Editing a minibinder against a DUF4258 protein

The target was a bacterial DUF4258 domain-containing protein, with this sequence: MYTINDFRVLNNPENIILTQHSRRRFAERNISIDDICSTINSGEIIEQYSDDHPFPSCLIMGMSNDRIIHICASIDDEMIYLITAYIPNPEKWESDWKTRRN

The starting binder was a helical miniprotein of 89 residues: MKVKPGMSEEEVEEFEKKVKELLKELEAMKENPDEIEERYEKASKLVSEVIPKLSNNIEALYLRGIINTALDSPYSVEEAIDIVKDILQ

Predicted complex (target, then binder):
């Protein structure tokens, strides 16, 4: 299981790994690496995927430039693997952005 | 080499069938966004069956995590398709 501090101690752009596909797709979403860093800095873990293989991952909710951002990420070898990032859909999440609607 | 070494021909064939079935589900989800919720459980199960056979742990990590977000992120289905196509080449 991760704590948010596990991410914050690594939270520099040089420690964040993106795939080539992810870099293009994040630009299309207007989510920069600075937005990712701000989200981690302000954020909290809202879901844990501790039993997933090959590594655990988690869902982080935070804020950058007045936008709520969700980040799916993992840590391996002191690097943050940024799996995906998006603006959460208000129809799927309660107003706290941490609790799924039924 | 997309699969772990030491798999038999039969195991590789079964793996390819599952990856192709996963791609079919993901493409249906892309073409019919309203069907994402009803197709999610099968897609997630197929991912769980594929991941242990992948030789590339980073691909496995991304595929698992992207599928975990498929009900929430508008991007996850296409991201998963990219990974699955790379697996099949």
């Amino acid at each position: 299981m991760y704590t948010i501090n596990d991410f914050r101690v690594l939270n520099n752009p040089e420690n964040i790994i993106l795939t080539q596909h992810s870099r293009r797709r994040f630009a299309e979403r207007n989510i920069s690496i600075d937005d990712i860093c701000s989200t981690i800095n302000s954020g909290e873990i809202i879901e844990q995927y501790s039993d997933d293989h090959p590594f655990p991952s988690c869902l982080i909710m935070g804020m950058s430039n007045d936008r709520i951002i969700h980040i799916c990420a993992s840590i391996d070898d002191e690097m943050i693997y940024l799996i995906t990032a998006y603006i959460p859909n208000p129809e799927k999440w309660e107003s706290d952005w941490k609790t799924r609607r039924n | 080499m997309k699969v772990k070494p030491g798999m038999s021909e039969e195991e590789v064939e079964e793996f390819e069938k599952k990856v192709k079935e996963l791609l079919k589900e993901l493409e249906a989800m892309k073409e019919n966004p309203d069907e994402i919720e009803e197709r999610y459980e099968k897609a997630s199960k197929l991912v769980s069956e594929v991941i242990p056979k992948l030789s590339n742990n980073i691909e496995a990590l991304y595929l698992r995590g992207i599928i975990n977000t498929a009900l929430d992120s508008p991007y996850s289905v296409e991201e998963a398709i990219d990974i699955v196509k790379d697996i099949l080449q």

The site centred on target strands bearing Y81, I83, T84 and Y86. Around them lay a loop from D52 to P56, a stretch presenting T19, H21, R25 and R29, and the basic loop residues K92 and R100. The binder covered this surface mainly with its third and fourth helices and the loop between them.

Every structure and binding outcome described here was predicted by computer, not measured. Each design was made from, and compared with, the best one so far, called the incumbent. Edits always refer to binder residues.

1. The first design combined Y62→R and D72→E, and it ranked far worse than the start. In helix 3, Y62 had rested against target T19, Y81, L82 and I83 and hydrogen-bonded to the backbone of I17 and L82. Loop residue D72 had formed a salt bridge with target R100. The edited binder could not be placed reliably. Burying a charge where an aromatic ring had fitted was a plausible cause, though the longer acid may have contributed.

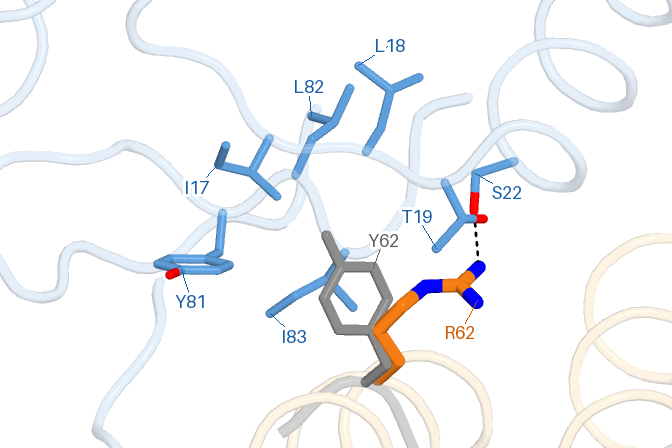
Y62→R near target T19, Y81, L82 and I83, with the old side chain gray, the new one orange and target residues blue. In every panel, a dashed line is a polar contact in that particular model; the description keeps to bonds found in a majority of the models.

2. With A60→Y and S73→W, computed binding went down sharply. A60 in helix 3 had touched target P54, and S73 in the loop had touched target Y86. No dependable arrangement of the complex emerged, perhaps because one or both small residues left too little room for a ring.

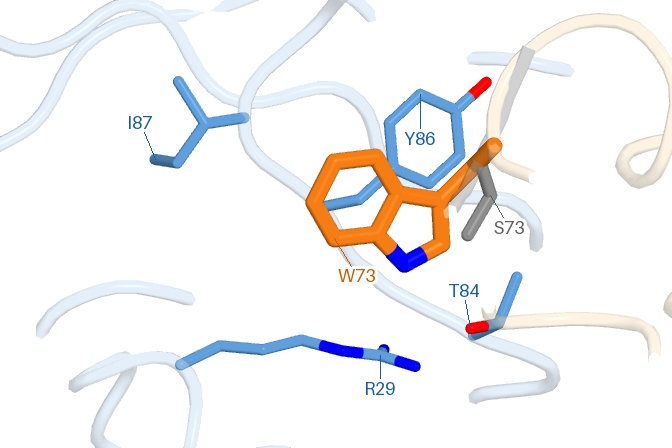
S73→W beside target R29, T84 and Y86.

3. A60→P together with T69→F had a strongly negative predicted effect. Both lay in helix 3, where T69 had nestled against target C72, T84 and Y86. The binder's placement was again uncertain. Proline could have distorted the helix, and phenylalanine could have overfilled the threonine's space.

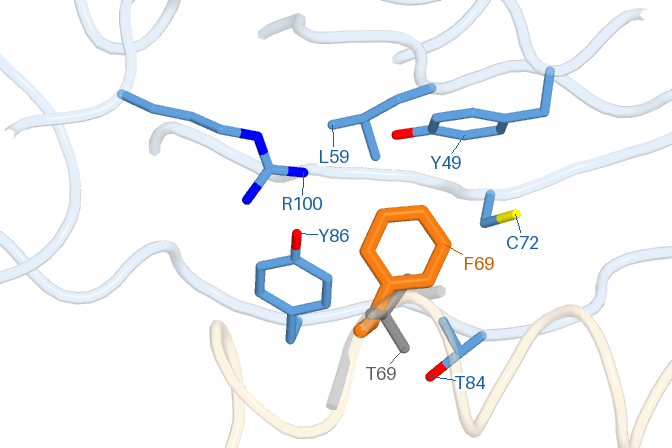
T69→F among target Y49, C72, T84 and Y86.

4. The design carrying E37→N, E78→T and E79→Q ranked far worse. In helix 2, residue 37 lost its salt bridge to target K92. In helix 4, residue 78 still only grazed target R25, while Q79 kept a hydrogen bond to target T84 but replaced the salt bridge to R29 with a hydrogen bond. Removing so much negative charge probably suited this basic surface poorly.

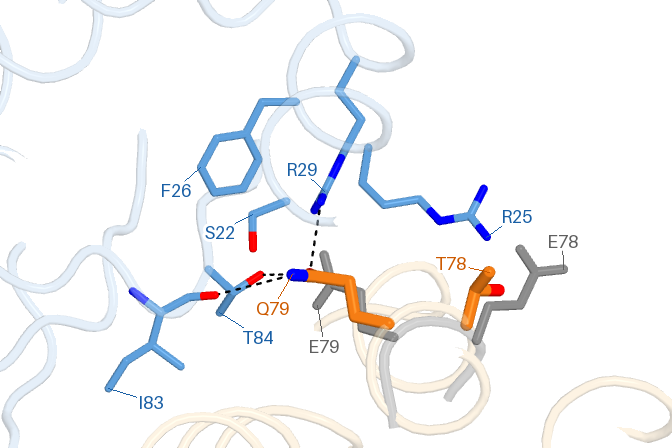
E79→Q and E78→T with target R25, R29 and T84.

5. Computed binding went down with N57→G, L61→V and T69→A, all in helix 3. V61 retained target P54, F55 and I83 but no longer reached S74 or Y81, and G57 and A69 merely brushed the target. Helix 4 picked up contacts with target H21 and R25, apparently too little to offset the looser central packing.

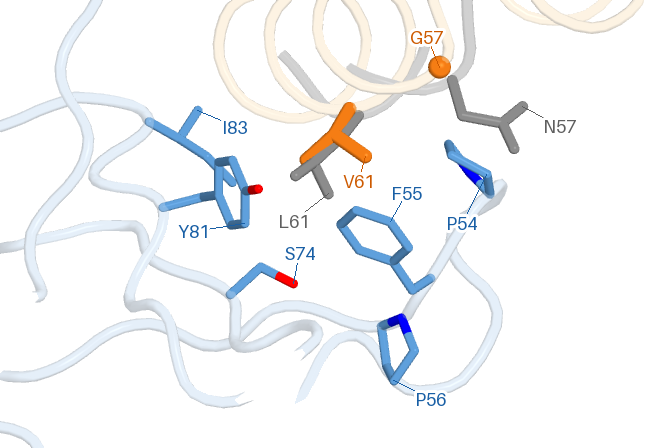
L61→V and N57→G near target P54, F55, Y81 and I83.

6. For A60→V, Y75→K and E79→R, the predicted effect was strongly negative. In helix 4, Y75 had leaned on target R29 and Y86, and E79 had paired with that same arginine. No trustworthy pose was obtained, but repulsion between the new positive charges and target R25 and R29 was a reasonable inference.

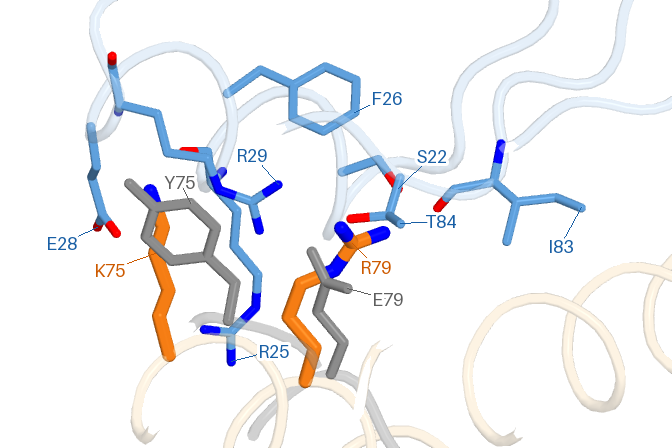
E79→R and Y75→K, laid onto the earlier design's pose, near target R25, E28 and R29.

7. E37→Q with E79→D left computed binding about unchanged, so the start remained the incumbent. The salt bridge to target K92 disappeared, while D79 formed salt bridges with target R25 and R29 and hydrogen-bonded to H21 instead of T84. Either the lost bridge mattered little or the new contacts compensated for it.

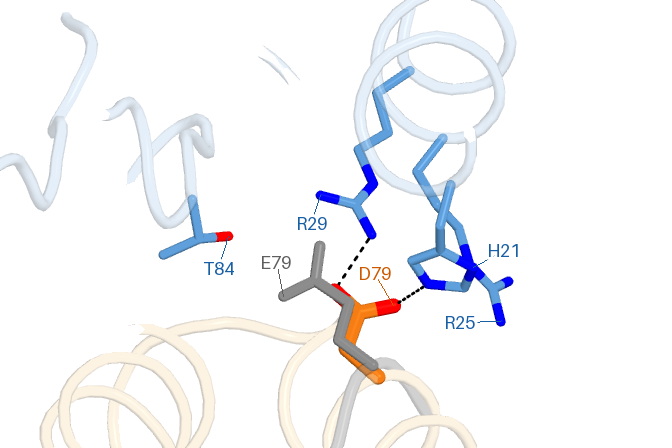
E79→D with target H21, R25, R29 and T84.

8. The design with I66→L and E79→H ranked better and became the incumbent. In helix 3, L66 settled against target I83, which isoleucine had scarcely reached. H79 gave up the glutamate's partners to hydrogen-bond with target T19 and lie against T19 and H21. Binder S73 gained a hydrogen bond to target T84, and binder P74 met target Y86, although some contacts, including the salt bridge to target K92, were lost. Closer fit probably outweighed the lost charge pairs, but neither edit could be credited alone.

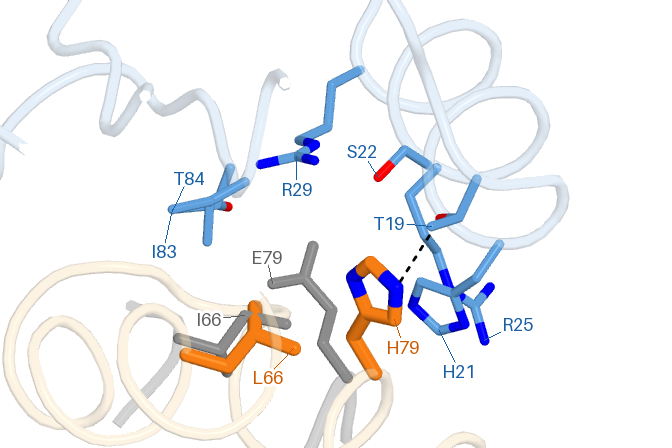
E79→H and I66→L near target T19, H21, R25 and I83.

9. Adding S73→W, P74→E and H79→R sent computed binding steeply down. W73 reached target R29 but lacked the serine's hydrogen bond to T84, and E74 lost touch with target Y86. R79 hydrogen-bonded to target H21 but left T19. The loss of several of the incumbent's newly formed contacts may have explained the drop.

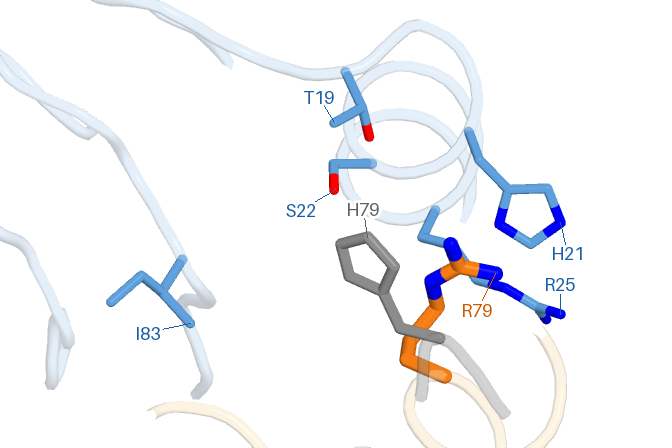
H79→R beside target T19, H21 and R25.

10. The predicted effect of L61→F, Y75→E and D82→Q was negative. F61 touched the same partners as leucine, and E75 added a salt bridge to target R25, while Q82 in helix 4 gave up the incumbent's bridge to target R24. Binder Y62 and S73 also lost their hydrogen bonds to target L82 and T84, suggesting that the binder sat less snugly on the strand.

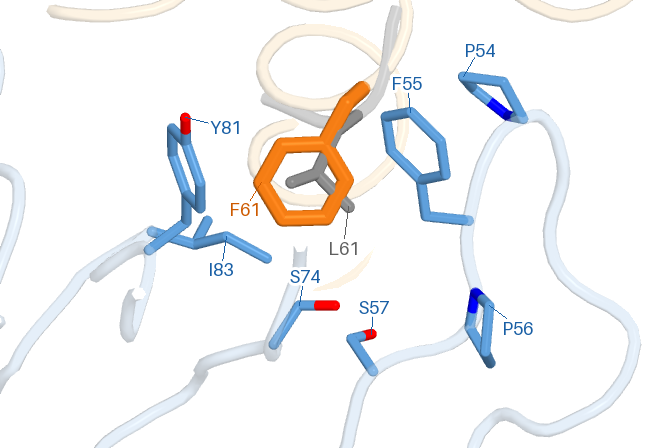
L61→F among target P54, F55, Y81 and I83.

11. A60→L paired with E78→D ranked worse. L60 still touched target P54, and D78 preserved the incumbent's salt bridge to target R25. The contacts did not explain this result.

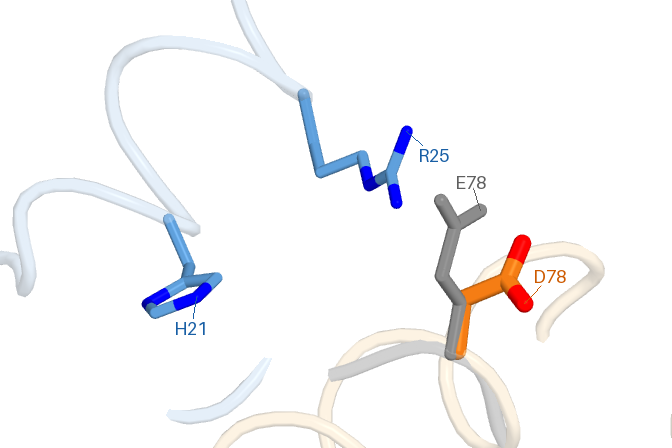
E78→D with target H21 and R25.

12. After L61→V, Y62→M and L71→E, computed binding went far down. V61 again fell short of target S74 and Y81. M62 kept target T19 and I83 but lost Y81 and L82, including the backbone hydrogen bond. In the loop, residue 71 still bonded to target K92 through its own backbone. Thinner coverage of the central strand seemed the likeliest explanation.

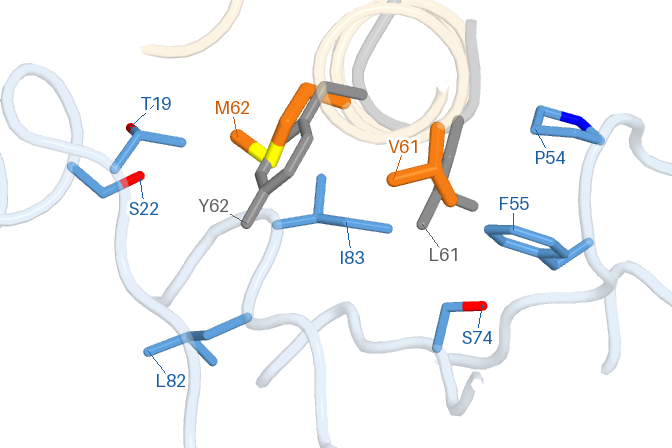
L61→V and Y62→M near target T19, F55, L82 and I83.

13. S44→D, I67→L and D82→Y had a positive predicted effect, and all were carried into the new incumbent. Y82 exchanged a salt bridge with target R24 for contact with H21, whose ring offers a suitable surface for an aromatic partner. Residues 44 and 67, in helices 2 and 3, made no lasting target contact before or after. Tyrosine was the most visible explanation, but the other edits could have acted through the binder's fold.

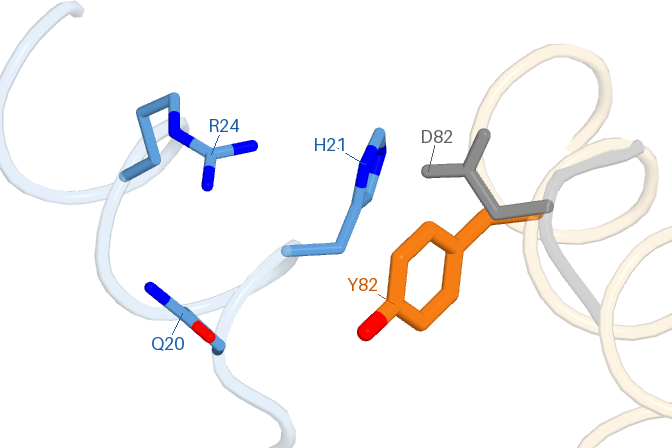
D82→Y beside target Q20, H21 and R24.

14. With V12→F and H79→E, the design ranked worse. Residue 12 in helix 1 stayed out of steady contact with the target. E79 touched target H21 and formed a salt bridge with R25 but lost T19, while binder E78 slipped off target H21. This suggested that engaging T19 was worth more here than another charge pair, although F12 might also have disturbed the fold.

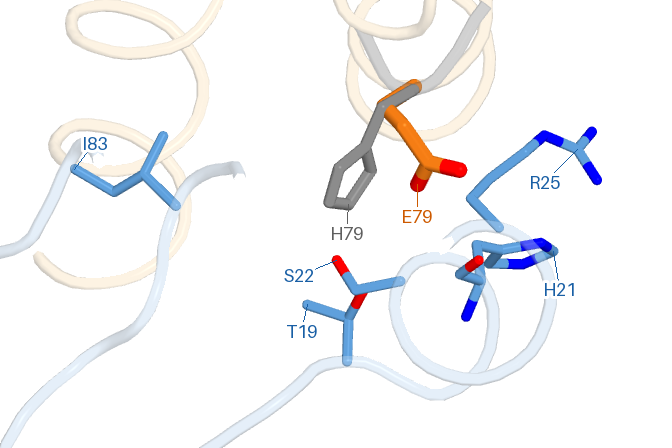
H79→E near target T19, H21 and R25.

15. Combining N57→Y, N68→L and H79→Y drove computed binding sharply down. Y57 gained contact with target F55 and a hydrogen bond to D76, and Y79 kept the hydrogen bond to target T19. However, L68 in helix 3 traded a hydrogen bond with target D52 for contact with Y49, and binder residues 73 to 75 lost contacts with target T84 and Y86. Those losses apparently outweighed the gains.

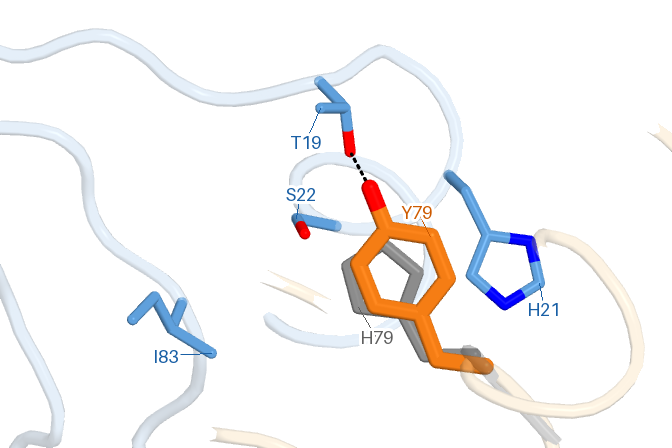
H79→Y with target T19, H21 and S22.

16. The helix 3 edits I58→W and R64→I ranked far worse. W58 still lay against target Y81, while residue 64 shifted from target D52 to H53, no longer offering a positive charge beside the acid. Binder L61 lost target P54, and binder Y62 lost target Y81, so the added bulk, the missing charge or both may have displaced the helix.

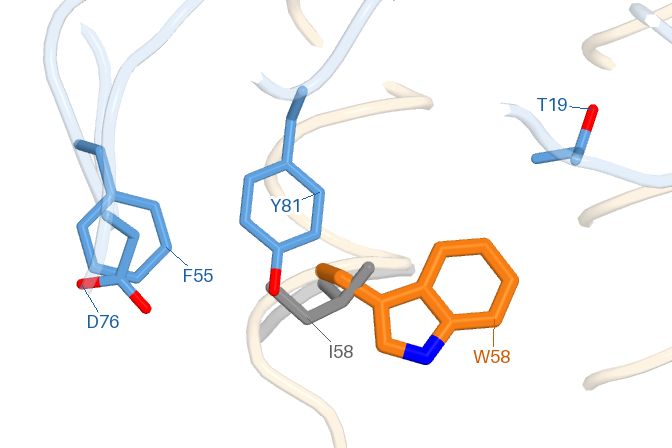
I58→W near target F55, D76 and Y81.

Design 13 was the best overall. It carried S44→D, I66→L, I67→L, E79→H and D82→Y, ranked far better than the start, and had a confidently predicted interface.

Its sequence was: MKVKPGMSEEEVEEFEKKVKELLKELEAMKENPDEIEERYEKADKLVSEVIPKLSNNIEALYLRGLLNTALDSPYSVEHAIYIVKDILQ

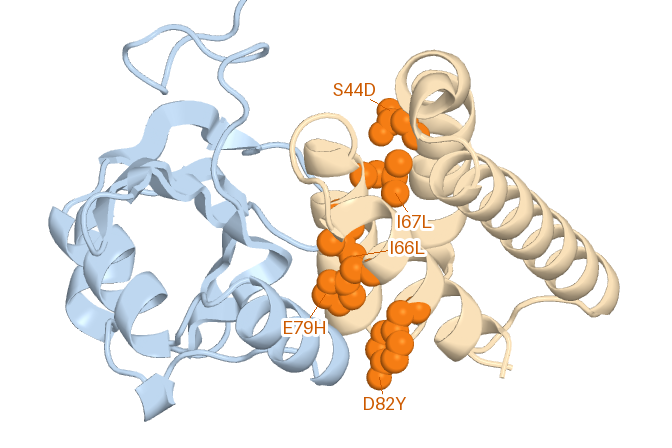
The final complex, with the target pale blue, the binder pale orange and side chains that differ from the start as orange spheres.

Because edits always came in groups, preferences at single positions remained inferences. The predictions favored a closely fitted hydrophobic centre on binder helix 3: I58, L61, Y62 and L66 covering target P54, F55, Y81 and I83, with the tyrosine also bonding to the target backbone. Around it they favored polar binder residues R64 and N68 beside target D52, acidic D72 facing target R100, and compact T69, S73 and P74 over target T84 and Y86. On helix 4, they favored the rings of H79 and Y82 near target T19 and H21, with Y75 against target R29 and acidic E78 facing target R25.

The predictions disfavored designs that enlarged binder positions 58, 60 or 73, resized L61 or T69, replaced Y62, made position 64 or 68 hydrophobic, or put arginine at 79 beside the target's basic helix. New peripheral contacts did not make up for a loosened centre in computed binding.